Engineer: What surface does this nanobody cover on its target, mitochondrial methylmalonyl-CoA epimerase?

Target: MFHALSPMWRGAAKCWARALPTLSKTSSLPSRFFSEWKLGKLNHIAIATTDVNKAGAFYRDVLGATVSPVQPLPEHGVSVVFVELQNKSKIELLEPLGDTSPIQNFLSKNPGGGVHHICLEVSDIAKAVAHLRKQNVRTLTETTKIGAHGKPVMFLHPKDCNGVLIEIEQE

Starting nanobody: EVQLVESGGGLVQPGRSLTLSCAASGFTVSTVNMGWYRQAPGKQRELVAAIGTSGTYYADSVKGRFTISRDNAKNSIYLQMNSLRPEDTALYYCAAMRPLSGITYWGQGTQVTVSS

The predicted pose of the binder on its target:
Amino acid sequence: MFHALSPMWRGAAKCWARALPTLSKTSSLPSRFFSEWKLGKLNHIAIATTDVNKAGAFYRDVLGATVSPVQPLPEHGVSVVFVELQNKSKIELLEPLGDTSPIQNFLSKNPGGGVHHICLEVSDIAKAVAHLRKQNVRTLTETTKIGAHGKPVMFLHPKDCNGVLIEIEQE
Amino acid sequence: EVQLVESGGGLVQPGRSLTLSCAASGFTVSTVNMGWYRQAPGKQRELVAAIGTSGTYYADSVKGRFTISRDNAKNSIYLQMNSLRPEDTALYYCAAMRPLSGITYWGQGTQVTVSS
Repeated sequence: MFHALSPMWRGAAKCWARALPTLSKTSSLPSRFFSEWKLGKLNHIAIATTDVNKAGAFYRDVLGATVSPVQPLPEHGVSVVFVELQNKSKIELLEPLGDTSPIQNFLSKNPGGGVHHICLEVSDIAKAVAHLRKQNVRTLTETTKIGAHGKPVMFLHPKDCNGVLIEIEQE
Repeated sequence: EVQLVESGGGLVQPGRSLTLSCAASGFTVSTVNMGWYRQAPGKQRELVAAIGTSGTYYADSVKGRFTISRDNAKNSIYLQMNSLRPEDTALYYCAAMRPLSGITYWGQGTQVTVSS
């Protein structure tokens, strides 16, 4: 159980005018106050590719980015190249490594490569997960997992996220 | 074969300290994300402390009292638990995971009981 809900879900909209009698009007959505959690910055975009050197060269030579050397991560089933951005966000270029790479199925369905997932930071992942589940957004695992920074992470089902695999990570 | 073996649990009085150990085999602890989860009776398993390849994390309920560490020579991780409280009573599990694979390896658990 992530967080047993403390007192009631409080994505409370503060209603200044007690405008309940006119609920049929939807021209402006109420502000959502998640005093329990907030969406943060983009942590990274992970891009699957069959050729991390070629992909890295595009970012380095055409876009002018700082691009790391290839780092093999055989225990993760990928080789990675990091593309550094000015705001501490990163692009992670991922190439399969070894026989059982976790991105192999993605590449078989997307042979030209593509965005594998995006990672968004949240201020309180347990409260964020509870809210998302109440909104009928499925998570891929029951409990949060541990990301590379030691932070808890959770993947959201892409069918509930307009076809995008979204990872959320505790700030 | 991957194995995680926890040890160091026991019965302690509130305010005392305890160190949990998790010995790993079948992989190198420095190359994966590892952590300690706990499960109290009737509650869901929760992440307590974690050490990734590049950082650490502590749940708010244990910050300042618990410290996770890694010893690469012994292929082990540890949880130093200070200032123990009755609400820390739980079965503590070591876990290891690779973030993209979805596979989590669990130890058998070690019981910590903090009794006044």

Analyst: A patch of strands, loops and a short helical stretch, mixing hydrophobic and polar groups. The structures and outcomes here are a model's predictions, plausible but not verified by measurement. Numbering is sequential along each chain and follows no antibody scheme.

Engineer: How does mutating the binder's Gly52 to Tyr, in CDR2, change binding?

Analyst: The start has no reliable pose, so the glycine's contacts are unknown. The mutation erodes predicted binding, and the pose stays too uncertain to say why. The start remains the current lead.

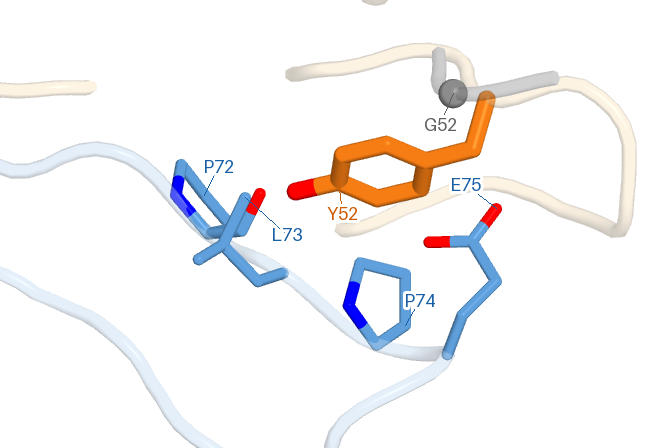
Gly52 to Tyr near target Pro72 through Glu75, with the old binder overlaid on the new pose, the old side chain gray, the new orange and target residues blue. The close-ups each come from a single predicted structure, whose polar contacts are dashed; a bond that most other predictions lack is treated as absent in the text.

Engineer: What would you expect from Arg98 to Glu, in CDR3?

Analyst: The arginine's partners are also unknown. The charge reversal probably weakens binding, with no dependable contacts to explain it.

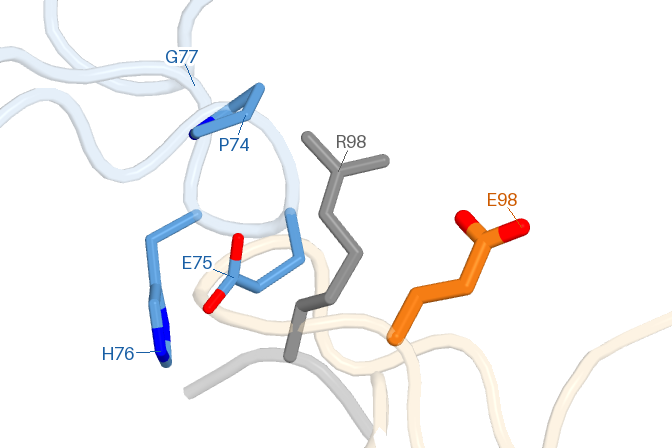
Arg98 to Glu, with target Pro74 through Gly77.

Engineer: What's the verdict on Met34 to Asp, in CDR1, from the same uncertain pose?

Analyst: Unfavourable, with weaker predicted binding and still no settled pose. This position usually faces a nanobody's core, where a charge may destabilize the fold.

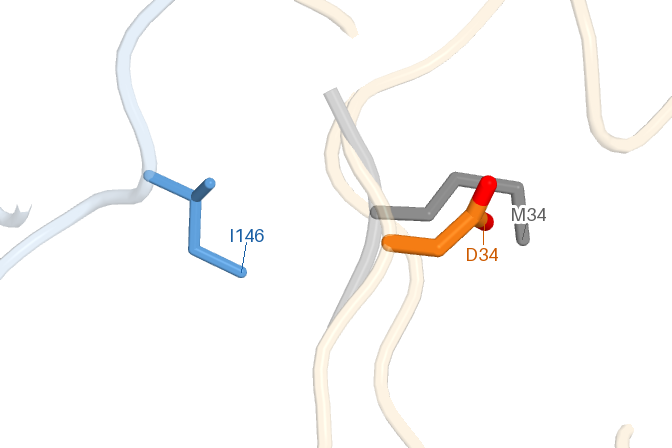
Met34 to Asp, with target Ile146.

Engineer: Which way does affinity move with Val32 to Ser, another CDR1 position without known contacts?

Analyst: Sharply upward in the model, making this the current lead. The serine only grazes target Glu75 and His76, so contacts hardly explain the gain. A smaller, polar residue may let the loop settle.

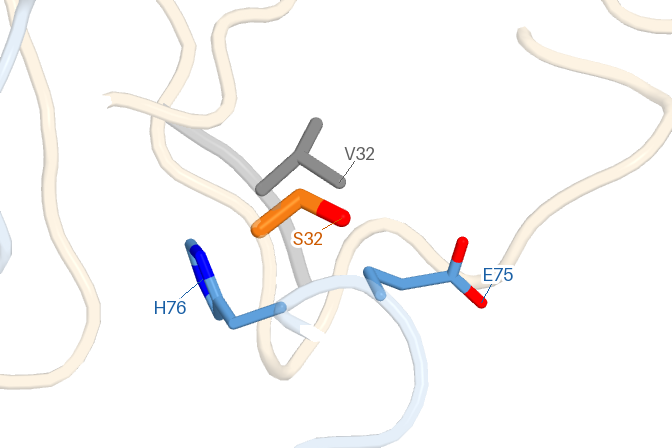
Val32 to Ser, with target Glu75 and His76.

Engineer: In CDR2, Ser54 hydrogen-bonds to the backbone of target Ala148. If I order Ser54 to Tyr, should it bind better or worse?

Analyst: Far better, by prediction, and it joins Ser32 in the current lead. Tyrosine keeps the backbone-to-backbone bond, hydrogen-bonds to target Gln71 and rests against Gln71, Phe82 and Ala148. Its ring probably covers surface that serine cannot reach, though contacts also shift elsewhere.

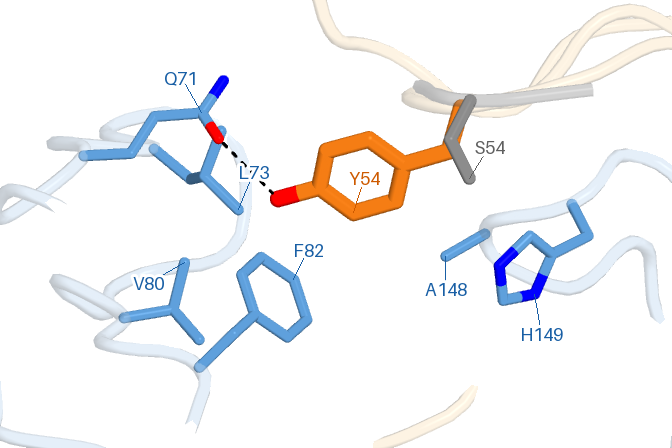
Ser54 to Tyr, with target Gln71, Phe82 and Ala148.

Engineer: Given those contacts, how does Tyr54 to Arg change binding?

Analyst: It erodes predicted binding severely. Arginine still lies against target Phe82 and Ala148, but loses Gln71 and comes near target Lys90. Charge repulsion and loss of the ring are the likely costs.

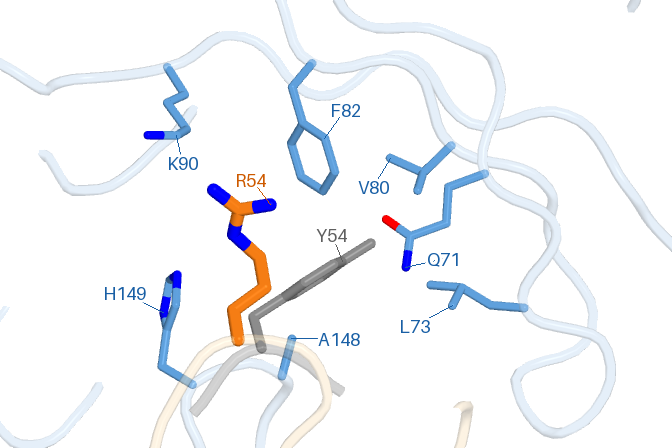
Tyr54 to Arg, with target Gln71, Phe82 and Lys90.

Engineer: Gly35 in CDR1 just brushes target Ile146. What should Gly35 to Ala do?

Analyst: Probably weaken binding. Alanine makes the same faint contact, while binder Tyr37 leaves Ile146 and binder Thr53 and Thr56 lose hydrogen bonds to the target. Despite gains elsewhere, the methyl may disturb the fit.

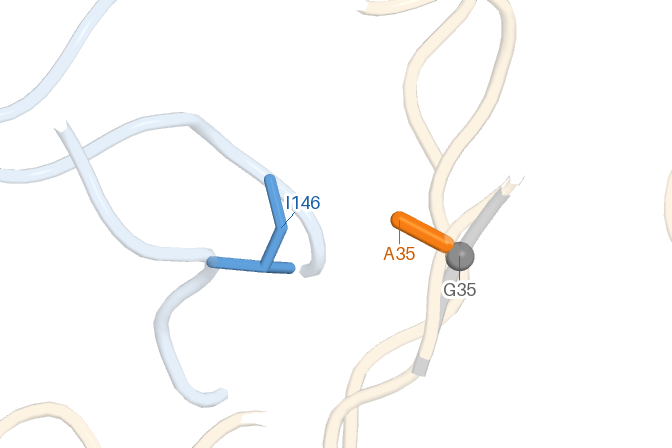
Gly35 to Ala, with target Ile146.

Engineer: Met97 in CDR3 sits against target Lys145 and Ile146. What's the verdict on Met97 to Asp?

Analyst: Favourable: modelled binding improves, and the current lead now carries Ser32, Tyr54 and Asp97. Aspartate keeps both contacts and hydrogen-bonds to the Ile146 backbone. That bond and the nearby positive lysine plausibly help. At target Glu75, binder Thr31 gains a hydrogen bond while binder Arg98 loses its salt bridge.

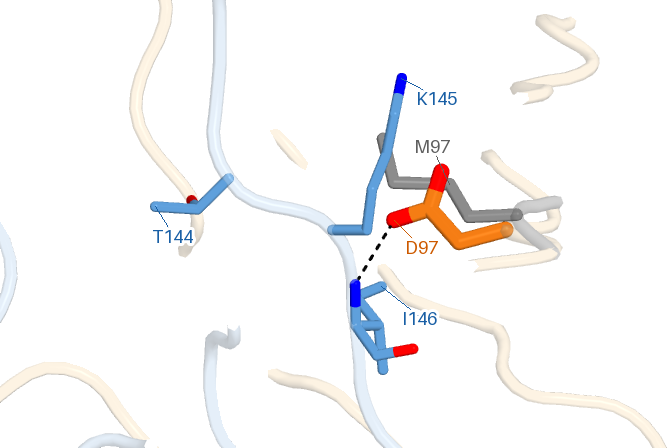
Met97 to Asp, with target Thr144, Lys145 and Ile146.

Engineer: Gly55 in CDR2 skims target Ala148, His149 and Gly150. Where does affinity go with Gly55 to Pro?

Analyst: Steeply downward in the prediction. Proline makes little contact, and its binder neighbours suffer: Tyr54 stops packing against target Gln71, Tyr57 leaves Gly150, and Thr56 loses its backbone bond to His149. Proline's rigid backbone probably distorts the turn.

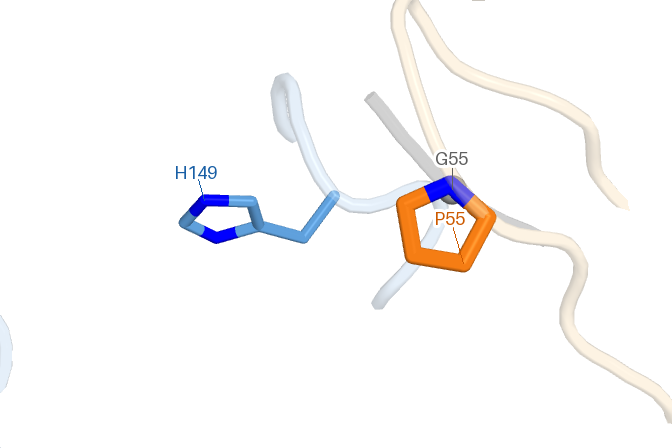
Gly55 to Pro, with target His149.

Engineer: Binder Ser101, in CDR3, scarcely reaches target Pro102. Would Ser101 to Thr bind better or worse than the current lead?

Analyst: Neither; it's predicted to be about the same, so serine stays. Threonine does rest on Pro102, but that small contact seems to add little.

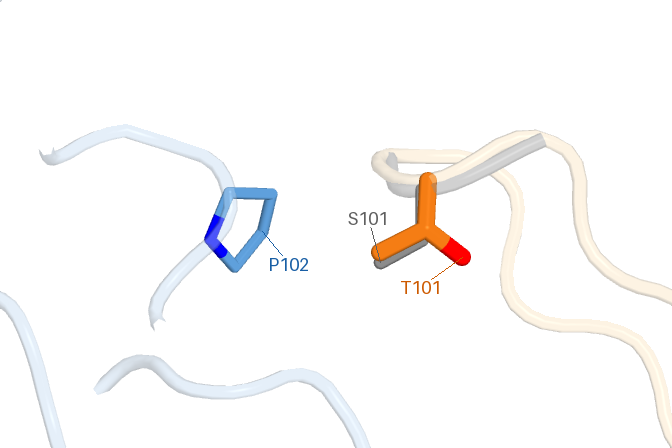
Ser101 to Thr, with target Pro102.

Engineer: How does Gly55 to Ala change binding, given glycine's light touch on target Ala148 through Gly150?

Analyst: It leaves computed binding about as is, and isn't kept. Alanine packs against target His149, while binder Thr56 again loses its backbone bond. That loss alone is therefore unlikely to explain proline's penalty.

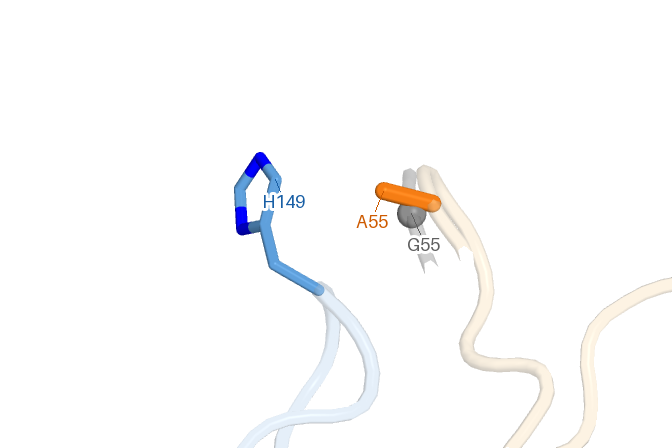
Gly55 to Ala, with target His149.

Engineer: Binder Tyr54 now contacts target Gln71, Phe82, Ala148 and His149. What would Tyr54 to Trp do to binding strength?

Analyst: Probably nothing much, so tyrosine stays. Tryptophan keeps that packing and adds target Leu73, but gives up the hydrogen bond to Gln71. An aromatic ring appears to be the shared advantage.

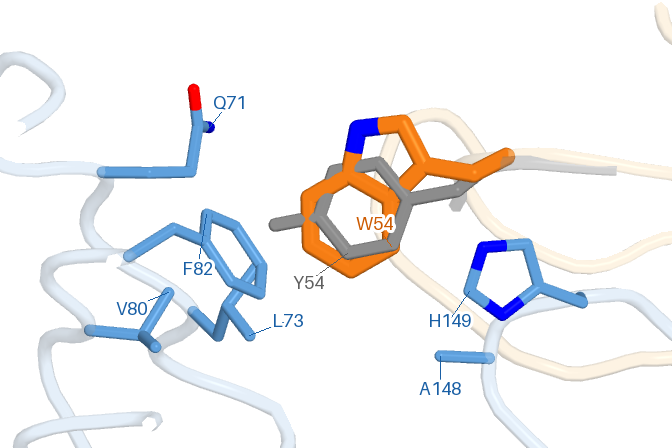
Tyr54 to Trp, with target Gln71, Leu73 and Phe82.

Engineer: Binder Gly52 lightly touches target Gly147 through Gly150. What's the verdict on Gly52 to Val?

Analyst: Unfavourable, with weaker binding expected. Valine presses on target His149 and Gly150, but binder Thr53 loses its backbone bond to Ala148, and some CDR1 packing goes. Since tyrosine also fares worse here, bulk may hold the backbones apart.

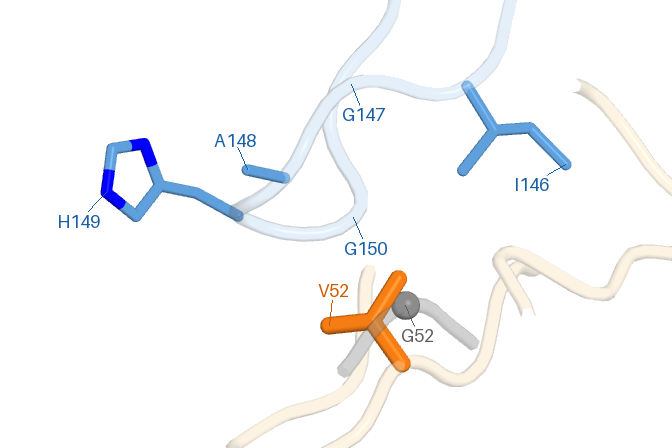
Gly52 to Val, with target Ile146 through Gly150.

Engineer: Tyr57 in CDR2 lies along target Gly150, Lys151 and Pro152. Which way does Tyr57 to Phe move affinity?

Analyst: Nowhere much; predicted affinity stays put, as does the current lead. Phenylalanine covers the same residues, suggesting the hydroxyl is dispensable.

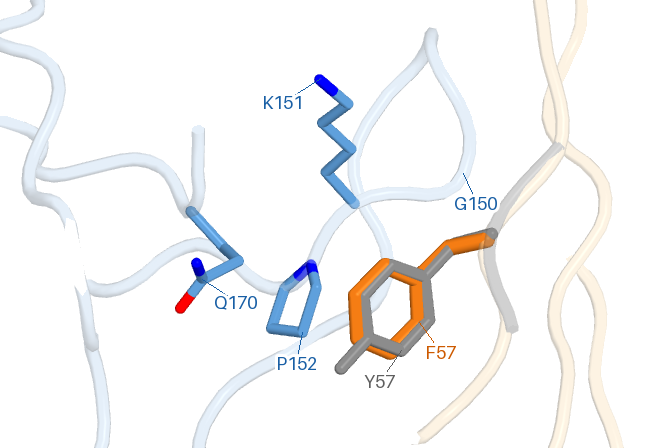
Tyr57 to Phe, with target Gly150, Lys151 and Pro152.

Engineer: Back at the binder's faint contact with target Pro102, is Ser101 to Phe a better or worse design to order?

Analyst: Neither; modelled binding is about the same, and serine stays. The ring reaches the target's His76, Gly77, Ser101 and Pro102, so more contact need not mean a better design.

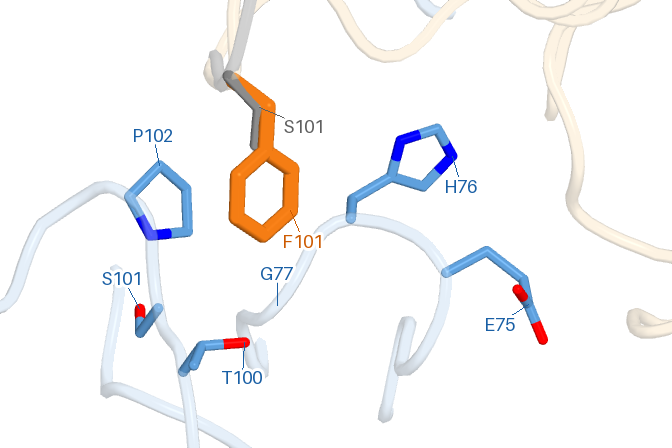
Binder Ser101 to Phe, with target His76, Gly77, Ser101 and Pro102.

Engineer: Thr28 in CDR1 hydrogen-bonds through its backbone to target Glu75. How does Thr28 to Arg change binding?

Analyst: It leaves predicted binding essentially as is. The backbone bond persists and arginine forms no salt bridge, so the side chain probably matters little.

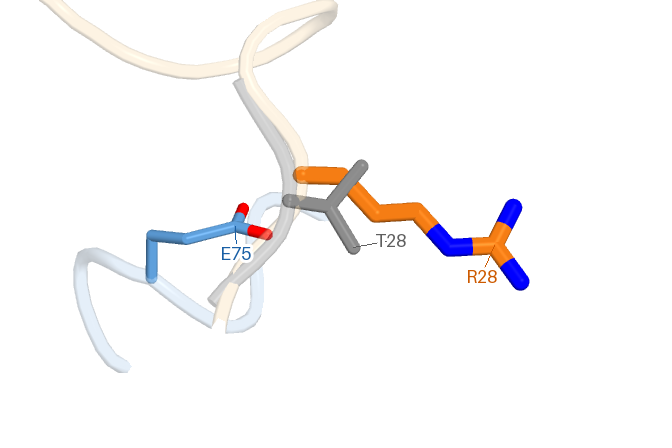
Thr28 to Arg, with target Glu75.

Engineer: Which design comes out best overall?

Analyst: The one combining Val32 to Ser, Ser54 to Tyr and Met97 to Asp. It is predicted to bind far better than the start, with a confidently modelled interface.

Its sequence: EVQLVESGGGLVQPGRSLTLSCAASGFTVSTSNMGWYRQAPGKQRELVAAIGTYGTYYADSVKGRFTISRDNAKNSIYLQMNSLRPEDTALYYCAADRPLSGITYWGQGTQVTVSS

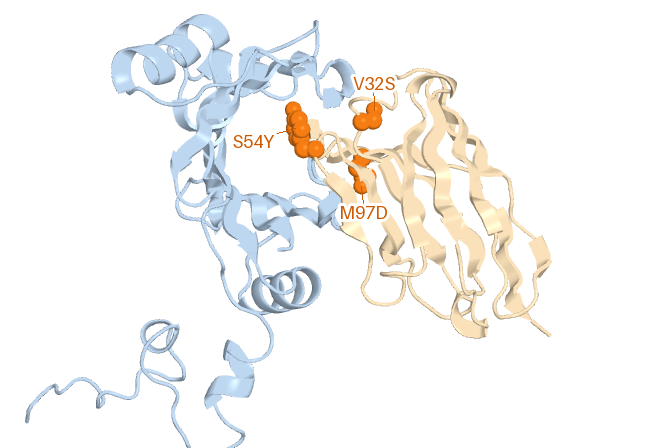
The whole final complex, with the target pale blue, the binder pale orange and side chains that differ from the start as orange spheres.

Engineer: What does this target want from a binder?

Analyst: The predictions favor a close fit along target Lys145 through Pro152. Binder Thr53, Tyr54 and Thr56 pair with its backbone, Tyr57 lays a ring along it, and Asn33, Tyr37, Leu47 and Ala50 surround target Ile146. Nearby, binder Phe27, Thr28, Thr31 and Arg98 hold target Glu75, while Pro99 and Leu100 add hydrophobic packing.

On the binder, they favor serine over valine at 32, an aromatic ring at 54 against target Gln71 and Phe82, and aspartate at 97 to bond with the Ile146 backbone. Positions 28 and 101 accept the mutations tried without benefit. The predictions argue for keeping glycine at 35 and 52 and avoiding arginine at 54 and proline at 55. Acidic residues at 34 and 98 also look unfavourable, though that rests on designs with uncertain poses.